Interviewer: What chemical problem does this site pose?

Designer: The PDZ domain of human Tamalin presents a peptide-binding groove beside a sheet where hydrophobic and charged side chains mingle. A binder must cover that surface while satisfying the polar groups it takes away from water. All structures and outcomes here are computed predictions, untested by experiment.

Interviewer: The target sequence is: VLTLEKEDNQTFGFEIQTYGLHHREEQRVEMVTFVCRVHESSPAQLAGLTPGDTIASVNGLNVEGIRHREIVDIIKASGNVLRLETLYGT

The starting minibinder, 77 residues long, is: SEEEELERVMRERERWSRRIARRVAREELGEGVEYEMEIEGRYDPRRNLLIFNVRVRARPRGRELELEFQAPFGSHQ

Predicted complex (target, then binder):
Amino acid sequence: VLTLEKEDNQTFGFEIQTYGLHHREEQRVEMVTFVCRVHESSPAQLAGLTPGDTIASVNGLNVEGIRHREIVDIIKASGNVLRLETLYGT
Amino acid sequence: SEEEELERVMRERERWSRRIARRVAREELGEGVEYEMEIEGRYDPRRNLLIFNVRVRARPRGRELELEFQAPFGSHQ
Repeated sequence: VLTLEKEDNQTFGFEIQTYGLHHREEQRVEMVTFVCRVHESSPAQLAGLTPGDTIASVNGLNVEGIRHREIVDIIKASGNVLRLETLYGT
Repeated sequence: SEEEELERVMRERERWSRRIARRVAREELGEGVEYEMEIEGRYDPRRNLLIFNVRVRARPRGRELELEFQAPFGSHQ
């Protein structure tokens, strides 16, 4: 678990992308969010967040299958302390 | 300019989309398989989103994967 802490007037310092993988044979879409950028000297970098990491949970909430906009909203609601569980990128 | 920044971000997000799609292809189609990738990117100004549709097909014949990547332009956490 990574804990990011920031001040009121800064960001956590990371950017995300979400993709849907279409499983046609099962007629389902697997939605996954990953980190595409970590800003230098940011709370995210200091906590060890790495570009390519998949975000598995935000503040204890499993975000697999959650749409991009909803994940962004969850992060914004966290205030100045954010707890992430990630899967190390390969 | 905003247009130059959009082009820069579009290229960066496309690069990530290809990189992740390769990772997914290894997981879904198997290691040591040659595959072919097609990617189309666009910007949706109404939603302020960069959208990449990626198709990956195993060579010579095999399964095909379809992925859609979404990334906001200009926002960060």

How do they meet?

Designer: The binder's first helix lies across the target's sheet, its third strand pairs with the sheet's edge, and its tail enters the groove. Each mutant is built on the best design so far, the incumbent, and its changes are kept only if it takes over.

Interviewer: How would E68M with Q77W change the interaction?

Designer: It likely wouldn't change it, so the incumbent stays. Strand position 68 keeps its backbone bond to target G20. At the tail, tryptophan adds backbone bonds and reaches target I16 and V72, but stops packing against F14.

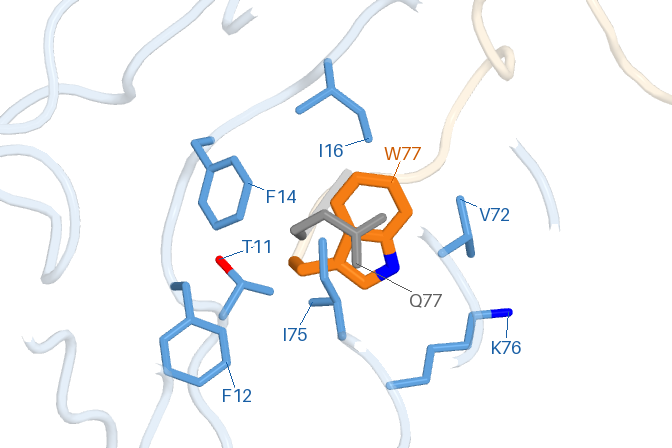
Q77W near target F14, I16, V72 and I75, with the old side chain gray, the new one orange and target residues blue. The close-ups each come from a single predicted structure, whose polar contacts are dashed; the text goes by what most predictions agree on, which may be fewer bonds.

Interviewer: State how A71Y alters the interaction.

Designer: It is predicted to be greatly diminished. This strand alanine rests against target Q17, and with tyrosine the binder cannot be placed reliably. Perhaps there is no room for a ring.

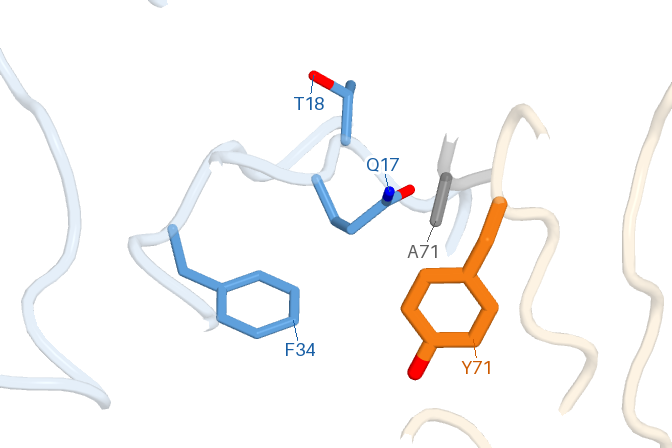
A71Y with target Q17, T18 and F34.

Interviewer: How does H76P with Q77L compare with the incumbent?

Designer: It outperforms it in predicted affinity, and both changes are kept. The terminal leucine retains the backbone bonds to target F12 and F14 and extends the packing from F14 and I75 to I16 and K76, plausibly suiting this greasy pocket. Proline still touches target E15 and H39, though not T11. Either change could contribute.

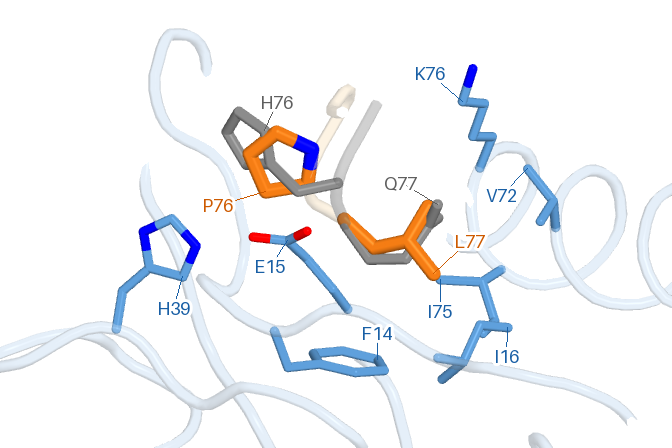
Q77L and H76P with target F14, E15, I16, H39 and I75.

Interviewer: True or false: Q70M with L77H changes binding very little.

Designer: False; modelled binding deteriorates. Histidine loses leucine's backbone bonds and pocket contacts, touching only target V72. The binder shifts, and strand position 70 pairs with target G20 instead of T18.

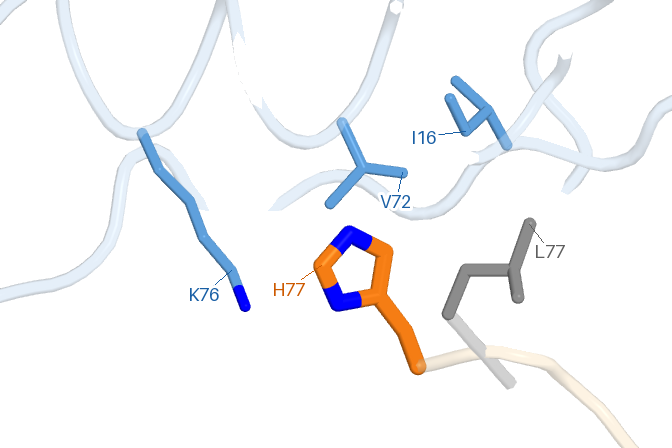
L77H near target I16, V72 and K76, with the old binder laid onto the new pose.

Interviewer: Briefly: E66M with E68S, and binding?

Designer: No real effect is predicted, so neither is kept. Both strand positions retain their backbone bonds. The salt bridge to target R24 goes, while methionine packs against target H22 and serine hydrogen-bonds to it, possibly compensating.

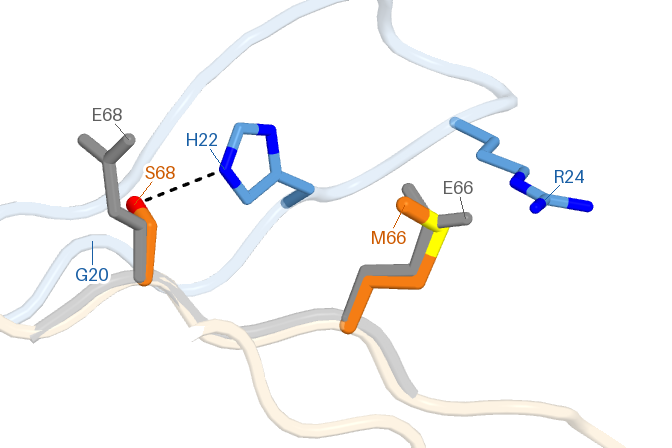
E66M and E68S with target G20, H22 and R24.

Interviewer: Estimate whether L49S with E68L improves, impairs or maintains binding.

Designer: It likely impairs it. Binder L49, on the second strand, only grazes target H68, and serine makes no lasting contact. Binder position 68 still pairs with target G20. Contacts with target L21 and R24 are lost elsewhere, but the cause is unclear.

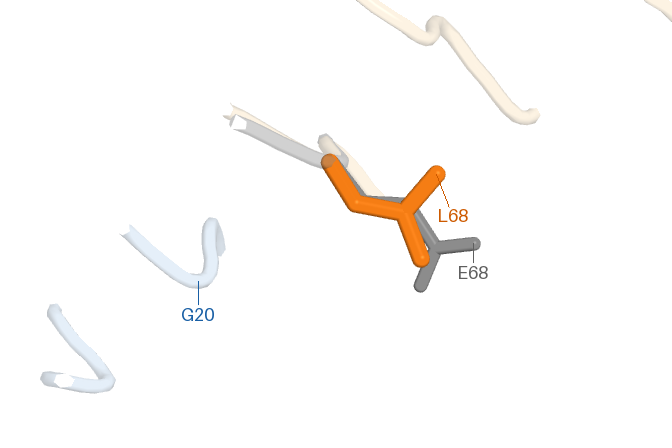
E68L beside target G20.

Interviewer: How would R13Y with L67F change the interaction?

Designer: It would be expected to weaken it. On the helix, tyrosine turns the salt bridge to target E15 into a hydrogen bond, while phenylalanine keeps the strand against target Y19 and L21. Losing the charge may matter, but binder S17 and V24 also lose contacts.

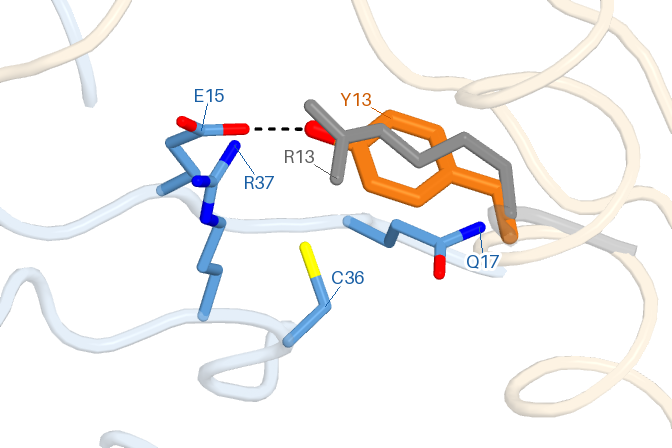
R13Y with target E15, Q17 and C36.

Interviewer: State how W16Y alters the interaction.

Designer: The modelled interaction is sharply diminished. Both rings reach from the helix to target F34, C36, P51 and G52, but the hydrogen bond moves from the backbone of C36 to that of G52. That hardly explains so large a loss.

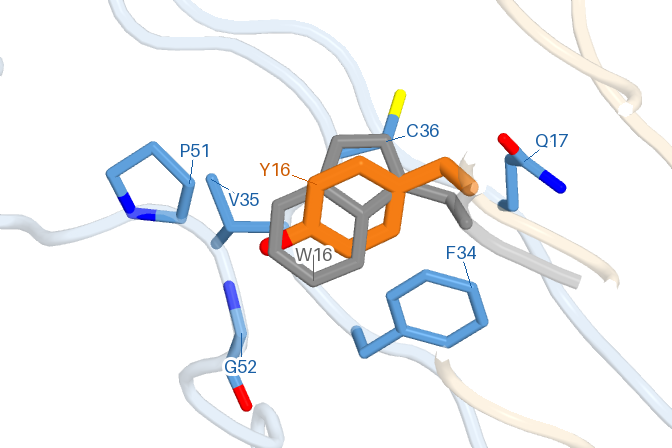
W16Y with target F34, C36, P51 and G52.

Interviewer: How does W16S with L77Q compare in affinity?

Designer: It closely matches the incumbent in the predictions, without replacing it. Serine gives up tryptophan's packing for a hydrogen bond to target Q17. Glutamine keeps the tail's backbone bonds and touches target F14, V72 and I75. Why shedding so much packing is tolerated remains unexplained.

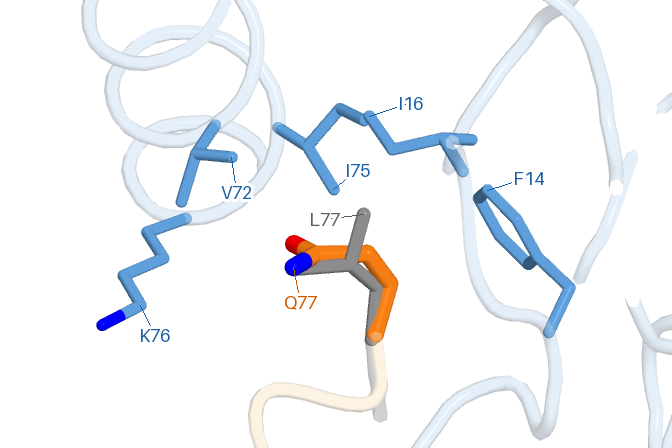
L77Q with target F14, I16, V72 and I75.

Interviewer: True or false: S17N with I20H changes binding very little.

Designer: False; predicted binding deteriorates badly. Asparagine preserves the helix's hydrogen bond to target Q17. Histidine, like isoleucine, lies against target Y19 and F34, and adds a bond to Y19, but binder R13 and W16 lose packing. A polar ring may suit this aromatic patch poorly, though asparagine could share the blame.

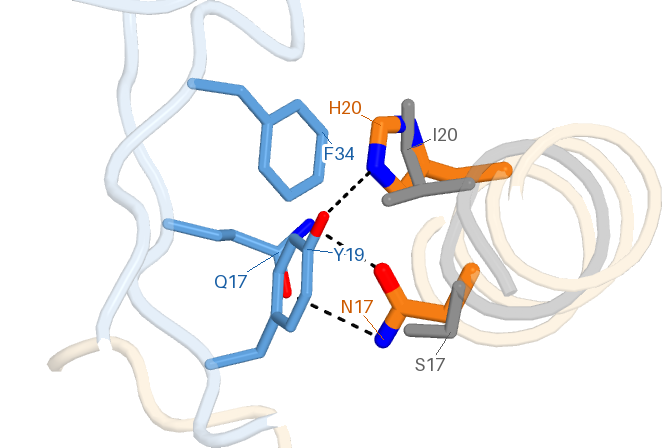
I20H and S17N with target Q17, Y19 and F34.

Interviewer: Briefly: W16V with L77Q, and binding?

Designer: Impaired, in the prediction. Valine reaches target F34 and C36 but loses P51, G52 and the hydrogen bond, and glutamine packs only against target I75. Since serine was tolerated alongside the same glutamine, the difference traces to position 16, perhaps because beta-branched valine sits awkwardly in the helix.

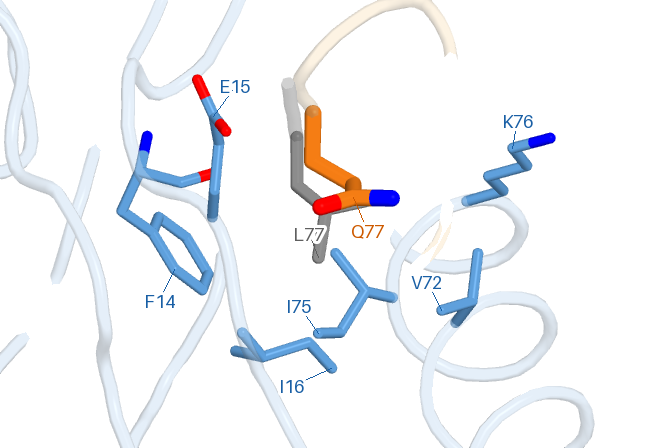
L77Q with target F14, E15, I16 and I75.

Interviewer: Estimate what L67T with E68V does to binding.

Designer: It likely impairs it severely. Threonine trades leucine's packing against target Y19 and L21 for a bond to the G20 backbone. Valine keeps its own backbone pairing, but binder E66 loses its pairing with target H22. Less hydrophobic cover may loosen this end of the strand.

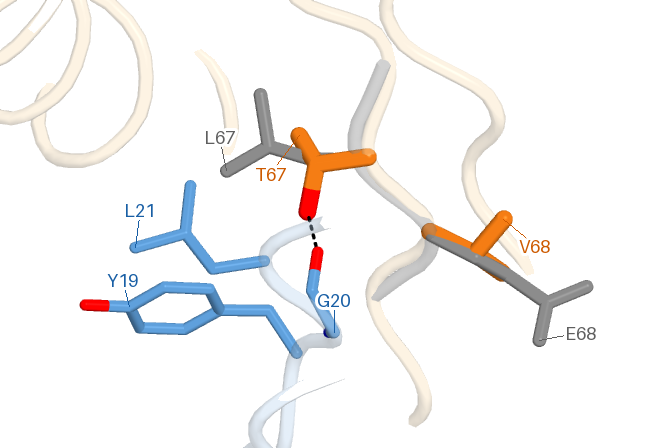
L67T and E68V with target Y19, G20 and L21.

Interviewer: How would R13K change the interaction?

Designer: It is predicted to strengthen it, and this mutant becomes the incumbent. Lysine keeps the salt bridge to target E15 and the contact with C36, while a backbone hydrogen bond replaces packing at target Q17. The slimmer cation may let the helix settle better.

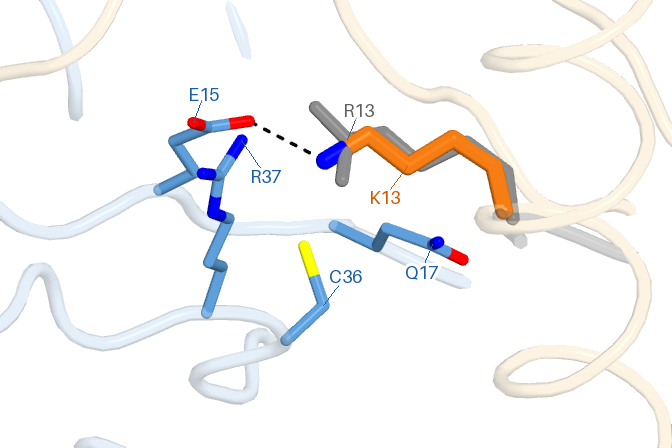
R13K with target E15, Q17, C36 and R37.

Interviewer: State how P76H with L77H alters the interaction.

Designer: The computed interaction is slightly diminished. Binder H77 loses the bonds to target F12 and F14 and lies by E15 and I16, while binder H76 moves to target H68. The pose shifts, as it did with the earlier terminal histidine, and binder K13 loses its salt bridge.

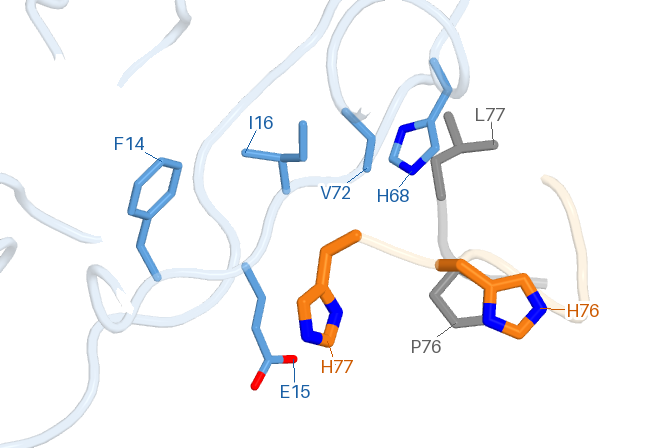
L77H and P76H near target E15, I16 and H68, with the old binder laid onto the new pose.

Interviewer: How does K13H with P76H compare with the incumbent?

Designer: Its predicted affinity falls short. Binder H13, probably uncharged, bonds to target Q17 but loses E15 and C36. Binder H76 replaces proline's packing with hydrogen bonds to target E15 and H39. The missing salt bridge is one plausible cost.

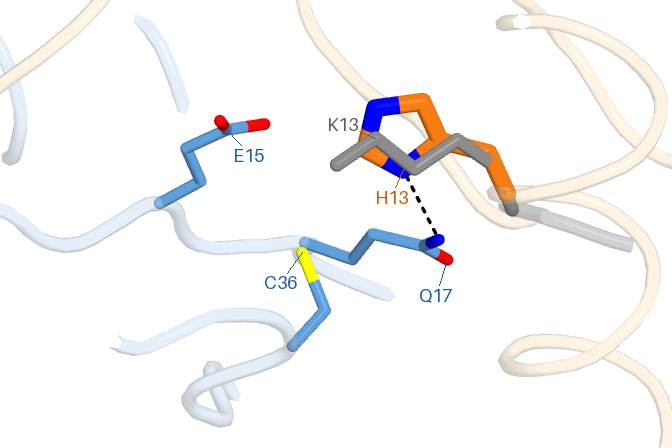
K13H with target E15, Q17 and C36.

Interviewer: True or false: Q70M changes binding very little.

Designer: True, as modelled, and the incumbent stays. Position 70 holds target T18 through its backbone, which methionine does just as glutamine did.

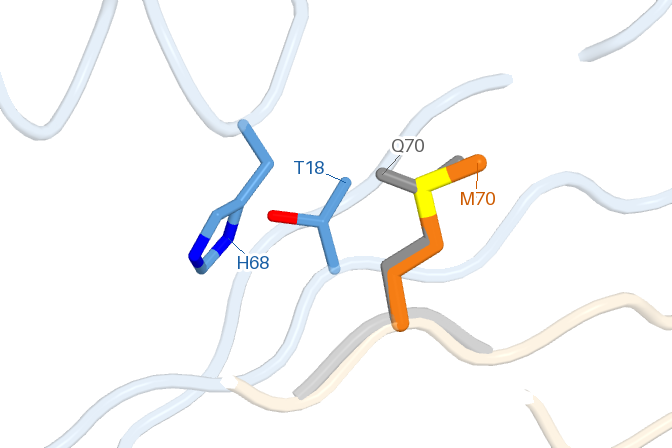
Q70M with target T18 and H68.

Interviewer: Briefly: K13R with P76H, and binding?

Designer: Predicted to suffer. Arginine keeps the salt bridge to target E15 but loses the backbone bond to Q17, and histidine adds a contact with target T11. This fits lysine's earlier advantage, leaving histidine's share uncertain.

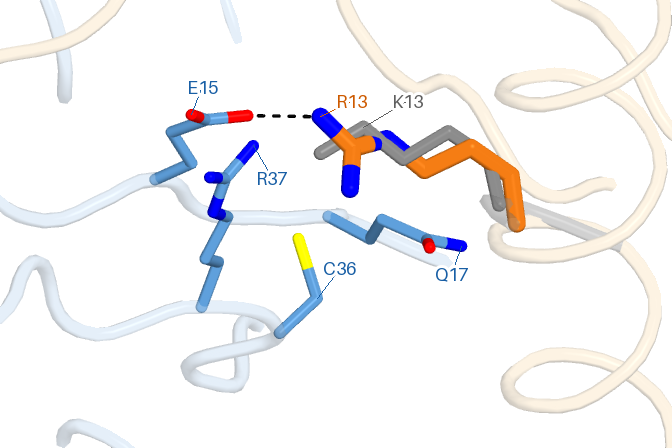
K13R with target E15, Q17, C36 and R37.

Interviewer: Estimate whether Q70M with P72S improves, impairs or maintains binding.

Designer: It likely improves it slightly, and both changes are kept. Where proline only leaned on target H68, serine hydrogen-bonds to it through backbone and side chain, and methionine now packs there too. Since Q70M alone was neutral, the gain seems to need serine, alone or in partnership.

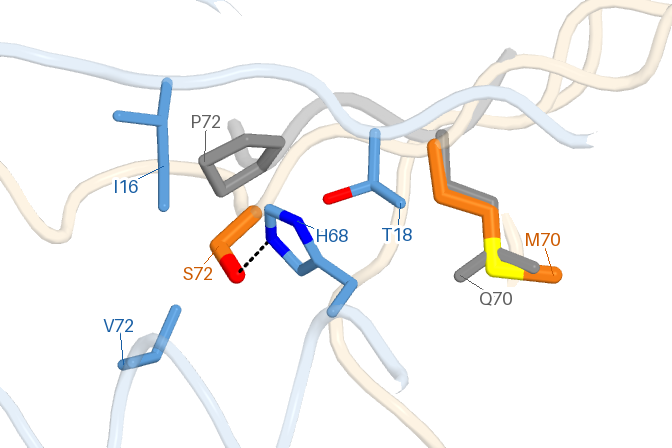
Q70M and P72S with target T18, H68 and V72.

Interviewer: How would W16H with E66W change the interaction?

Designer: It would be expected to weaken it. Histidine keeps target F34 and C36 but loses P51, G52 and the hydrogen bond. On the strand, tryptophan stays paired with target H22 but forfeits the salt bridge to R24. Both kinds of loss were tolerated before, so neither clearly explains this.

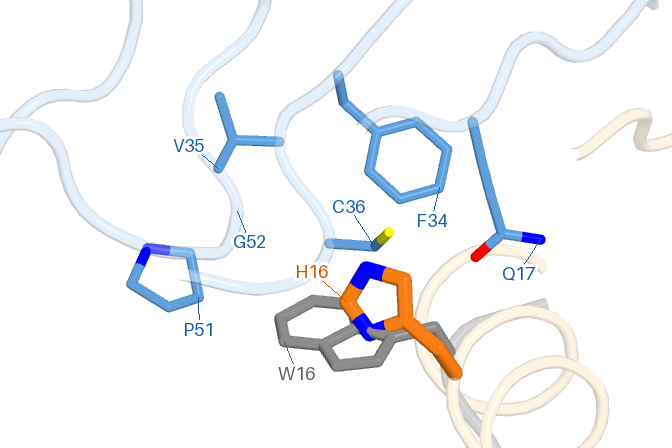
W16H with target F34, C36, P51 and G52.

Interviewer: Which design is best overall?

Designer: The one carrying R13K, Q70M, P72S, H76P and Q77L. It is predicted to be far better than the start, with a confidently modelled interface. Its sequence is: SEEEELERVMREKERWSRRIARRVAREELGEGVEYEMEIEGRYDPRRNLLIFNVRVRARPRGRELELEFMASFGSPL

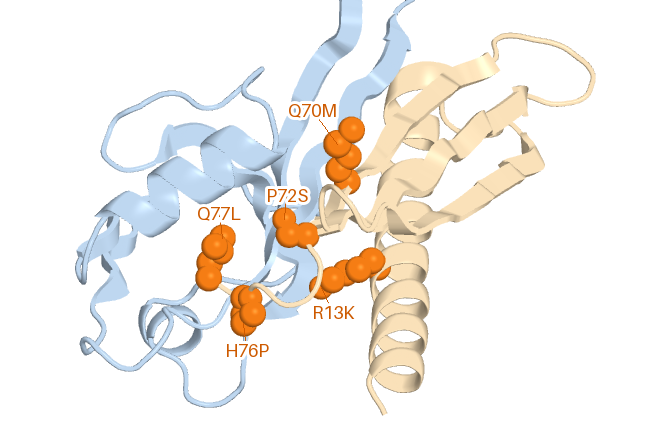
The final complex, with the target pale blue, the binder pale orange and side chains that differ from the start as orange spheres.

Interviewer: What does this target want from a binder?

Designer: The predictions favor a tail ending in proline and leucine, with binder L77 bonded through its backbone to target F12 and F14 and nestled against I16 and I75. They favor a strand paired with target T18, G20 and H22, carrying hydrophobic leucine at 67, small alanine at 71, and methionine at 70 with hydrogen-bonding serine at 72 beside target H68. Binder position 68 works mainly through its backbone.

On the helix, they favor lysine at 13 opposite target E15, nonpolar isoleucine at 20 over target Y19 and F34, and tryptophan at 16, although serine there was tolerated alongside L77Q. They most clearly disfavor tyrosine at binder positions 16 and 71. Less certainly, because these came in pairs, they disfavor a terminal histidine, an uncharged ring at 13, and polar side chains at 20 or 67.